The starting design is an 87-residue minibinder with three helices, set against riboflavin kinase from Enterococcus faecium. Its first helix lies across the target's strands and alongside a target helix. Its N-terminal loop runs beside a target loop, while the second and third helices touch the edges of the site. Binding has not been measured, and every structure and outcome described here is a computed prediction.

Target sequence: ILVLLDSGQVKEAAKLLGCTYEVEGVVVHGDARGRLLGFPTANVKVKSTVHLPKEGVYVSEIKIGETWYPAMGSIGHNDTFGEGRELTVELYILDFNQDIYGEHVAVRWNQFLRDQVKFSSVEELIEQLKEDEQATAEYFSQQ

Starting binder sequence: QPHVEFDLFTQFLLWALIKAVEKILDKEDLTDDDFKEVRFLLEQIKEVLEERKEKSDDDDDDVIDSLFELYEEYDEKVEEIAEKQQQ

The predicted pose of the binder on its target:
Amino acid sequence: ILVLLDSGQVKEAAKLLGCTYEVEGVVVHGDARGRLLGFPTANVKVKSTVHLPKEGVYVSEIKIGETWYPAMGSIGHNDTFGEGRELTVELYILDFNQDIYGEHVAVRWNQFLRDQVKFSSVEELIEQLKEDEQATAEYFSQQ
Amino acid sequence: QPHVEFDLFTQFLLWALIKAVEKILDKEDLTDDDFKEVRFLLEQIKEVLEERKEKSDDDDDDVIDSLFELYEEYDEKVEEIAEKQQQ
Repeated sequence: ILVLLDSGQVKEAAKLLGCTYEVEGVVVHGDARGRLLGFPTANVKVKSTVHLPKEGVYVSEIKIGETWYPAMGSIGHNDTFGEGRELTVELYILDFNQDIYGEHVAVRWNQFLRDQVKFSSVEELIEQLKEDEQATAEYFSQQ
Repeated sequence: QPHVEFDLFTQFLLWALIKAVEKILDKEDLTDDDFKEVRFLLEQIKEVLEERKEKSDDDDDDVIDSLFELYEEYDEKVEEIAEKQQQ
């Protein structure tokens, strides 16, 4: 199962586990800018003992209270605002505007979408993120 | 071709900021609080782009300049709406 997670094969890992791979954590600030930067996004601090899947972008869900919300999830390094080498868990929660700073949450990793990519323009960046969001929305519309 | 690499945190941050700006600008009439908020969000976009520019080498300048173009388009739109609503 760990080999499947390390290669981003979260769907195959879920078949062996009998459930979607899930990690728990606490919503914290993702940078030094403060609390506004977290409101449709969530930076989730996980324990060092938690095994995270391959770095990349995923179709995800986040449980807040008793409700699961569709999200784009990412595992990567924060090179712009952070110290660089620590893995971070970031979510963009679809159609979401609640302040959830400090909430205890769970994150599901449903499907790997892509690795980190380079962009030649902001237009490519926006188009990629639009595609990521559309893929995420489509995934949940088929359930 | 010049390329820009953003970490995934920065990608989601920019996407969230852009979506928030667009949501406010889609309103029929903006309040004073709406203008204050959208100007703040645009400042955050600008700061992200400025920090990325500080890390760029000379080969990235054209890409960084194109990224500022989006910021300028939103900034101009905000000021156009503000002028229209004052008249």

Q: All mutations are in the binder and are made on the running best. What does Ile18Val, in the first helix, do?

A: The mutant ranks higher and becomes the running best. Isoleucine only grazes the target's Ile126, whereas valine packs against it, and the binder's Trp15 now reaches Ile126 too. The smaller branched side chain may let the two helices settle together more snugly.

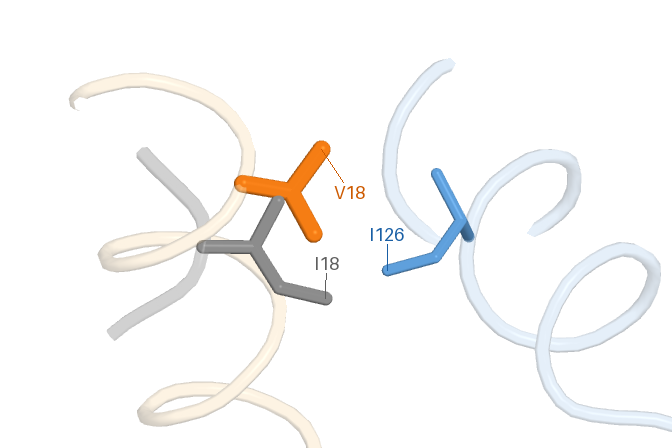
Ile18Val beside target Ile126, with the old side chain in gray, the new one in orange and target residues in blue. Each close-up shows one of several predicted models, with close polar atoms joined by dashes; the text goes by what most predictions agree on, which may be fewer bonds.

Q: How does Leu70Val, in the third helix, fare?

A: It is predicted to be neutral, so Leu70 stays. Valine keeps leucine's contacts with the target's Val122 and Ile126 and adds Glu123. Either hydrophobic side chain seems adequate for this patch.

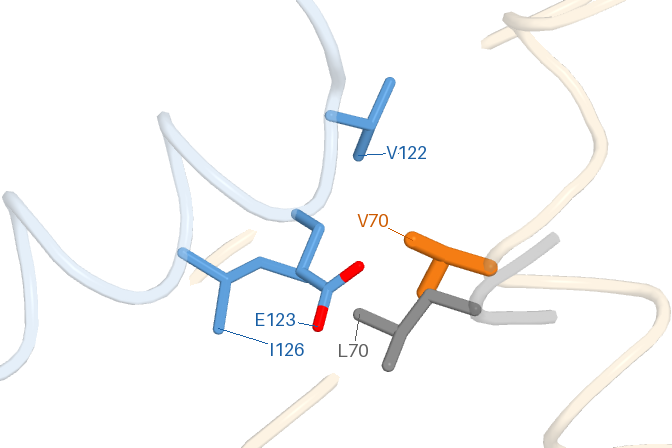
Leu70Val with target Val122, Glu123 and Ile126.

Q: What happens when Leu14Asp puts an acid in the first helix?

A: This is expected to reduce affinity sharply, and Leu14 is kept. Leucine lightly touches the target's Leu125 and Ile126. Aspartate sits against Leu125, where shielding its charge from water is probably costly. The binder's Val4 also loses its backbone hydrogen bond to target Phe119.

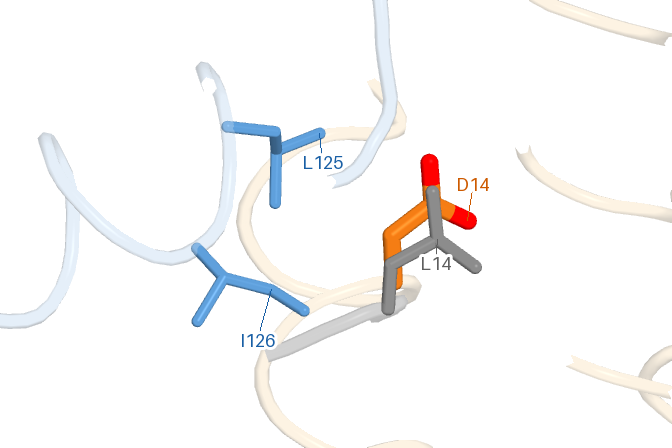
Leu14Asp with target Leu125 and Ile126.

Q: What about Leu8Phe and Trp15Tyr in the first helix, together with Phe40Glu in the second?

A: The combination is expected to enhance affinity, and all three mutations are carried forward. Phe8 keeps leucine's contacts with target Val57, Ser74 and Gln116 and extends over Gly56, Ile75 and Gly76, where the glycines leave room for a flat ring. Tyr15 preserves tryptophan's packing and its hydrogen bond to target Glu133, and adds Met72. Glu40 gives up the packing against target Leu37. The broader reach of Phe8 is a plausible contributor, but this mutant cannot separate the three effects.

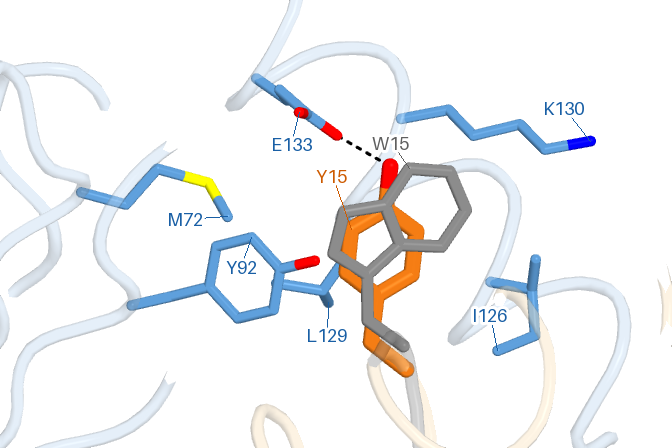
Trp15Tyr with target Met72, Tyr92, Ile126, Leu129, Lys130 and Glu133.

Q: How does the design respond to His3Val in the N-terminal loop, with Ala16Ile and Glu22Asp in the first helix?

A: It ranks far lower, and none of these is kept. Val3 touches the same target residues as histidine did. Ile16 meets target Phe39 in place of Leu37, and the shorter Asp22 loses a faint contact with Lys130. The backbone of binder Phe6 also loses its hydrogen bond to target Gln116. Bulk at position 16 may nudge the helix, though that mutation is not tested alone.

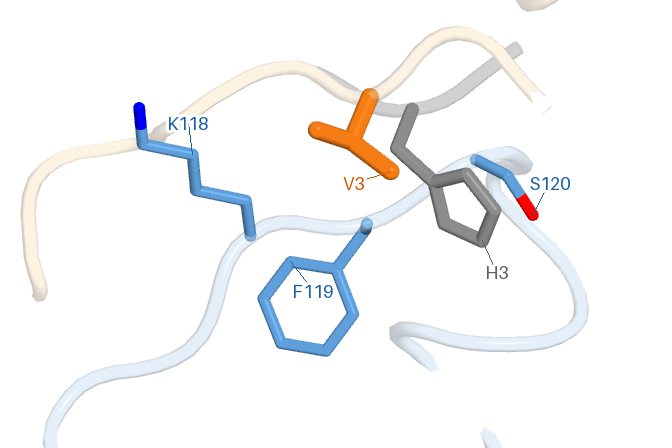
His3Val with target Lys118, Phe119 and Ser120.

Q: What is the effect of Lys55Gln, in the second helix?

A: The ranking is about the same, and Lys55 remains. In the running best this lysine has no stable contact with the target, nor does the glutamine replacing it, which may be why removing the charge matters little.

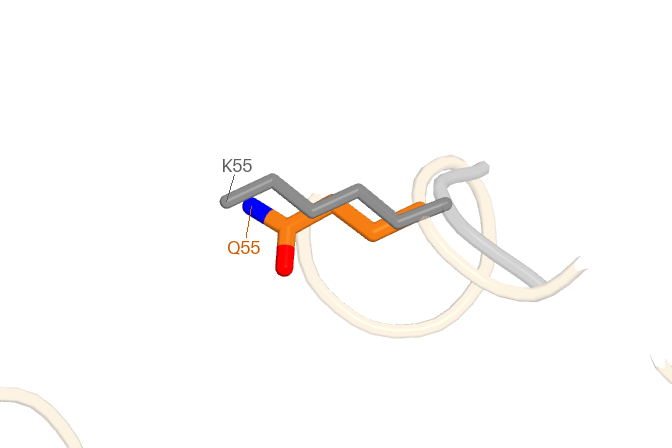
Lys55Gln, with no target residue near enough to be drawn.

Q: And Glu47Thr, on the same helix?

A: It is expected neither to help nor to hurt, so the running best keeps Glu47. Both side chains only brush the target's Arg33, suggesting that the acid gains little from that nearby positive charge.

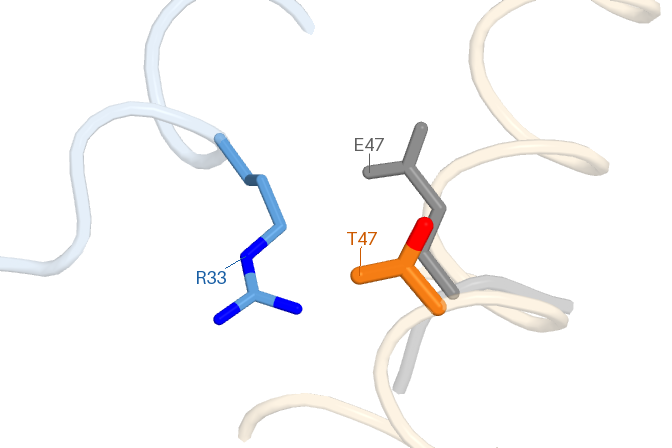
Glu47Thr with target Arg33.

Q: What does His3Thr do in the N-terminal loop?

A: It is predicted to be beneficial and joins the running best. The small, polar threonine lies against target Lys118, Phe119 and Ser120, just as histidine does, so the contacts do not explain the gain.

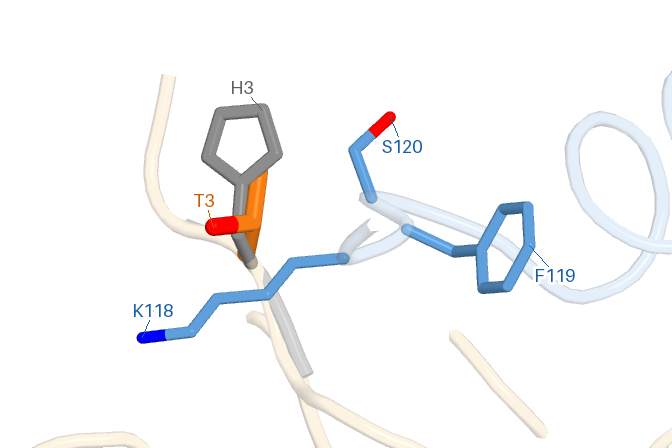
His3Thr with target Lys118, Phe119 and Ser120.

Q: How does Phe9Ile, near the start of the first helix, compare?

A: This mutant ranks lower, and Phe9 stays. The ring spans target Gly30, Asp31 and Glu90. Isoleucine keeps Glu90 and picks up Asn43 but loses the other two, probably because it lacks the ring's length and flat face.

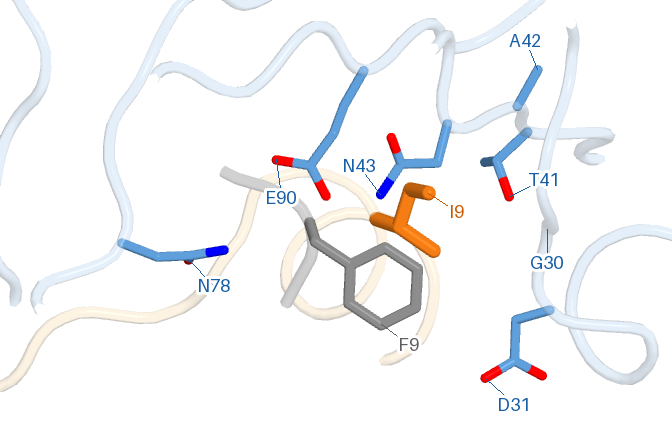
Phe9Ile among target residues including Gly30, Asp31, Asn43 and Glu90.

Q: What comes of Lys19Val, Glu54Arg and Val63Phe, one in each helix?

A: Together they are predicted to be strongly deleterious and are dropped. Val19 cannot make lysine's salt bridge to target Glu133, while position 54 has no lasting target contact either way. Phe63 presses on target Ser120, Ser121 and Val122, where valine merely skims Ser120. The lost charge pair and the added bulk could both contribute.

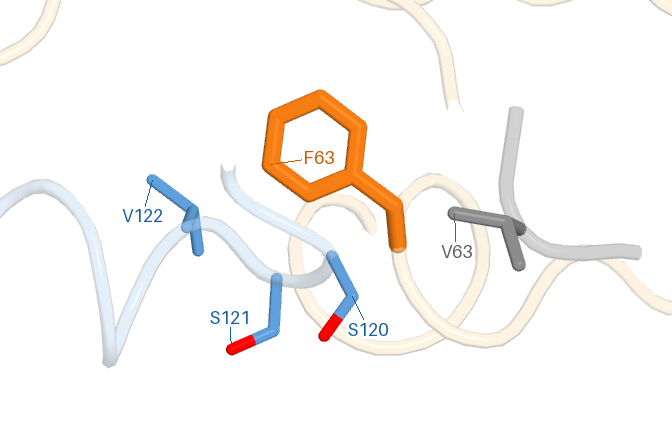
Val63Phe with target Ser120, Ser121 and Val122.

Q: What if Leu14Glu in the first helix is combined with Glu37Asp and Glu47Arg in the second?

A: The set is expected to hurt badly and is not adopted. Glu14 loosens leucine's packing against target Leu125, Asp37 just reaches Leu36, and Arg47 loses the light touch on Arg33. The binder shifts, and its Thr3 comes away from the target loop. As with Leu14Asp, an acid facing a hydrophobic surface is a likely culprit, although the other mutations may share the blame.

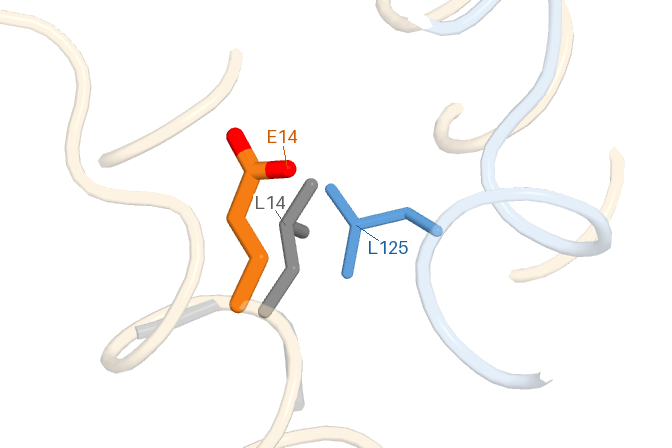
Leu14Glu with target Leu125.

Q: Where does Phe12Ile, in the first helix, leave the design?

A: It is expected to reduce affinity, so Phe12 is retained. The ring covers target Met72, Ser74, Glu90, Leu91, Tyr92 and Leu129. Isoleucine holds only the last two of these and turns toward Phe39 and Thr41, while the binder's Phe8 loses part of its own packing. A broad ring appears to seat the helix better on these strands.

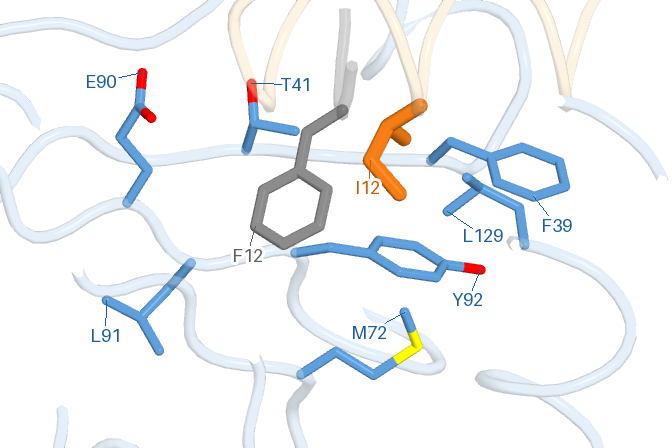
Phe12Ile with target Phe39, Thr41, Met72, Glu90, Leu91, Tyr92 and Leu129.

Q: What does Val63Phe, in the third helix, do on its own?

A: Alone it ranks far lower, and Val63 stays. The ring gains packing against target Phe119, Ser120 and Ser121, but binder Thr3 loses target Ser120 and binder Leu70 loses target Glu123. It may act as a wedge, showing that a residue can gain contacts at its neighbours' expense.

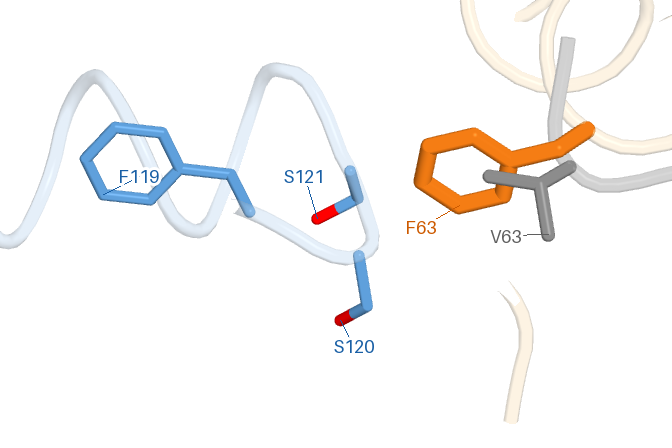
Val63Phe with target Phe119, Ser120 and Ser121.

Q: How do Phe8Val and Gln11Tyr in the first helix fare alongside Glu47Trp in the second?

A: They are expected to reduce affinity greatly, leaving the running best unchanged. Val8 keeps only glancing contacts with target Ser74 and Gln116. Tyr11 still lies against target Phe119 and Leu125 but lacks glutamine's hydrogen bonds to Arg114 and Gln116. The binder moves, and Trp47 meets target Ala32, Arg35 and Leu36. New packing at the rim apparently cannot repay the losses at the centre.

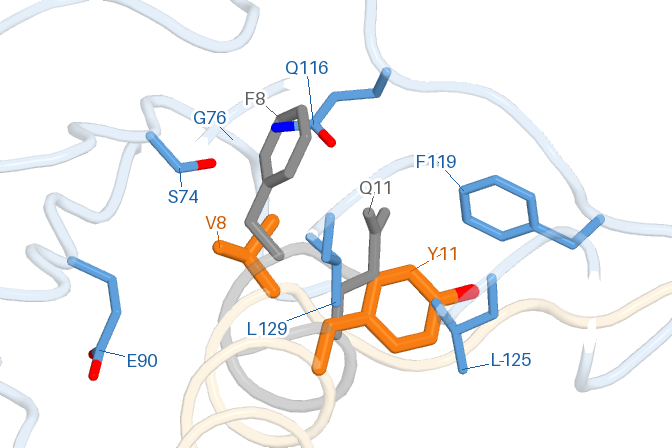
Phe8Val and Gln11Tyr among target residues including Ser74, Gln116, Phe119 and Leu125.

Q: What about Asp7Glu in the N-terminal loop, with Phe9Tyr and Gln11Arg in the first helix?

A: This mutant ranks much lower and is set aside. Glu7 loses aspartate's light contacts around target Asn78, and Tyr9 leaves Gly30 and Asp31. Arg11 hydrogen-bonds to target Gln116 and the Val117 backbone but not to Arg114, and the binder changes position. Placing one arginine near another may be unfavorable, though the effects are entangled.

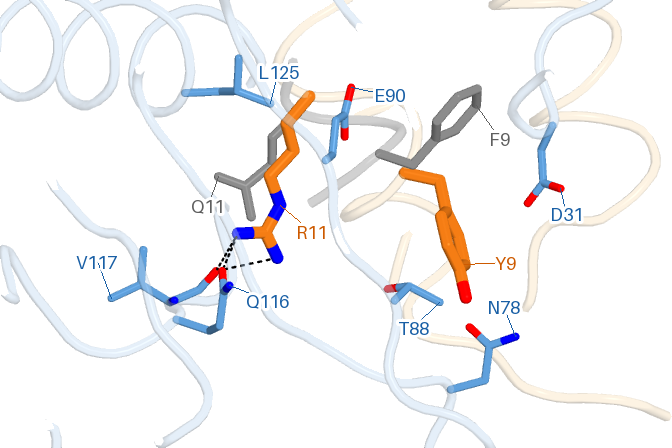
Gln11Arg and Phe9Tyr among target residues including Asp31, Glu90, Gln116 and Val117.

Q: What follows from Ala16Arg, in the first helix?

A: The mutation is predicted to be highly deleterious, so Ala16 remains. Alanine sits lightly by target Pro40, Thr41 and Tyr92. Arginine packs against Phe39 and hydrogen-bonds to Tyr92, but binder Phe6 loses its bond to target Gln116, and binder Phe8 slips off target Gly56 and Ile75. Similar losses in the mutant containing Ala16Ile suggest that a large side chain here displaces the helix.

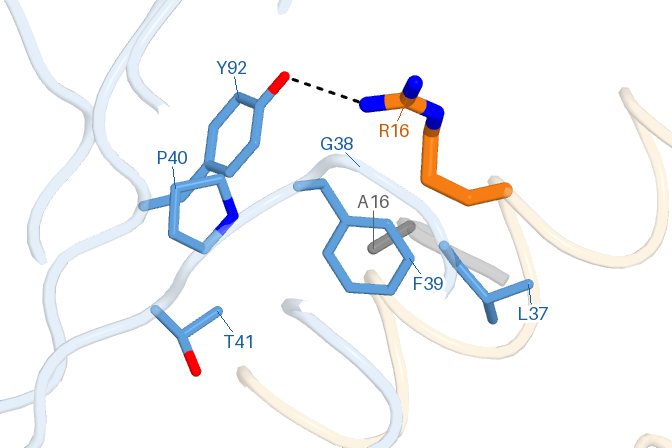
Ala16Arg among target residues including Phe39, Pro40, Thr41 and Tyr92.

Q: What happens with Val4Thr in the N-terminal loop, Tyr15Leu in the first helix and Glu51Asp in the second?

A: They are expected to hurt severely and are discarded. The mutant cannot be placed reliably on the target, so its contacts are unknown. In the running best, Val4 pairs backbones with target Phe119, Tyr15 packs widely and bonds to target Glu133, and Glu51 forms a salt bridge with target Arg33. Losing tyrosine's ring and hydroxyl is one possible cause.

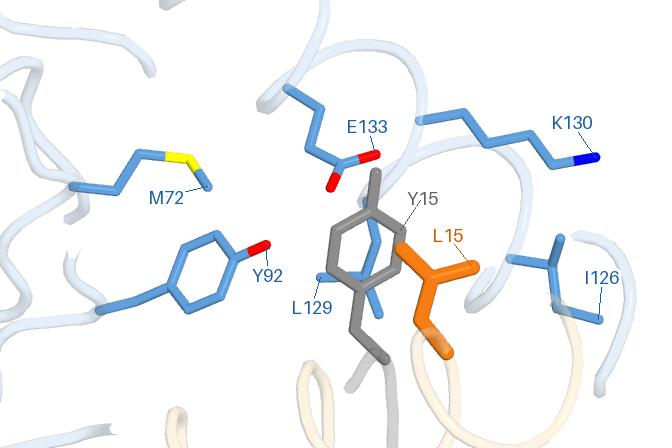
Tyr15Leu with target Met72, Tyr92, Ile126, Leu129, Lys130 and Glu133.

Q: How does Gln11Thr, in the first helix, turn out?

A: It ranks far lower, and Gln11 is kept. Threonine still touches target Leu125 but loses Phe119 and the hydrogen bonds to Arg114 and Gln116. Glutamine's long amide can both accept and donate hydrogen bonds, which probably suits this site: threonine, tyrosine and arginine all miss the link to Arg114.

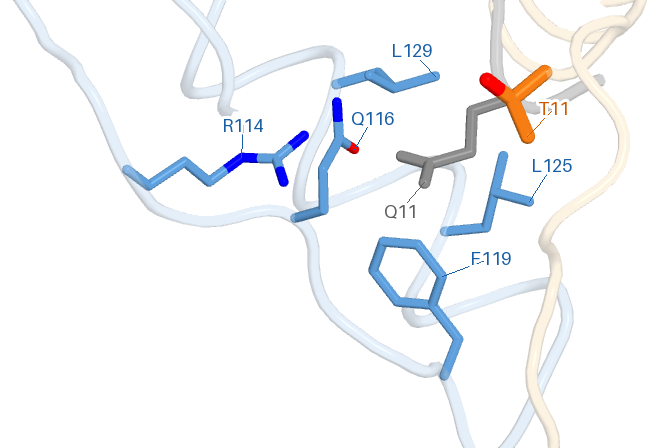
Gln11Thr with target Arg114, Gln116, Phe119, Leu125 and Leu129.

Q: What is the result of Phe8Leu in the first helix, with Glu40Leu and Val48Glu in the second?

A: Affinity is expected to fall steeply, and the mutations are not kept. Leu8 retains target Val57, Ser74 and Gln116 but uncovers Gly56, Ile75 and Gly76. Position 40 makes no consistent contact either way, and Glu48 trades a faint touch on target Arg33 for one on Ala32. This fits a preference for a ring at position 8 without isolating it.

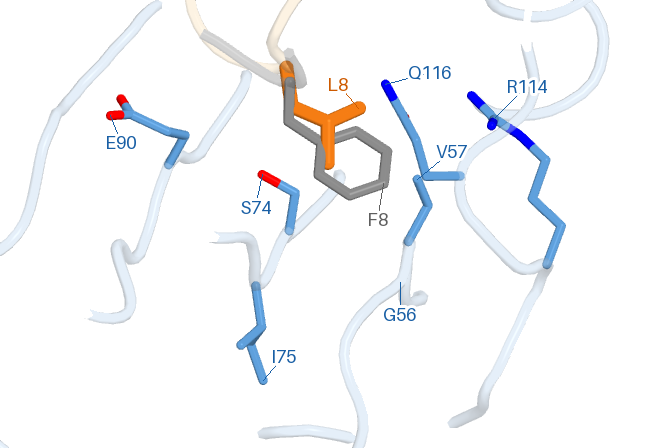
Phe8Leu among target residues including Gly56, Val57, Ser74, Ile75 and Gln116.

Q: Which design is best overall?

A: It carries His3Thr, Leu8Phe, Trp15Tyr, Ile18Val and Phe40Glu. It ranks far higher than the start, and its interface is predicted with confidence.

Final binder sequence: QPTVEFDFFTQFLLYALVKAVEKILDKEDLTDDDFKEVRELLEQIKEVLEERKEKSDDDDDDVIDSLFELYEEYDEKVEEIAEKQQQ

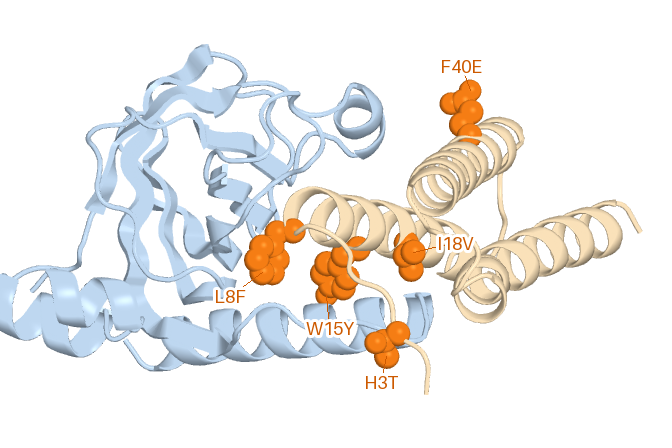
The final complex, with the target in pale blue, the binder in pale orange and side chains that differ from the start as orange spheres.

Q: What does this target want from a binder?

A: The predictions favor a first helix with an aromatic face: Phe8 and Phe12 on the target's strands, Phe9 reaching its Gly30 and Asp31, and Tyr15 between its Tyr92 and Glu133. Single mutations support the rings at 9 and 12, while the case for 8 and 15 rests on combinations. The predictions also favor Gln11 bonding to target Arg114 and Gln116, a hydrophobic Leu14 and compact Val18 against the target helix, and a small residue at 16. In the best design, binder Thr3 and the backbone bonds of Val4 and Phe6 engage the target loop, and binder Lys19 and Glu51 pair with target Glu133 and Arg33.

The predictions disfavor acids at binder position 14, bulk at 16 or 63, and replacement of Gln11. Positions 47, 55 and 70 tolerate the mild changes tried, but added contacts are not expected to help when they disturb the first helix or the loop before it.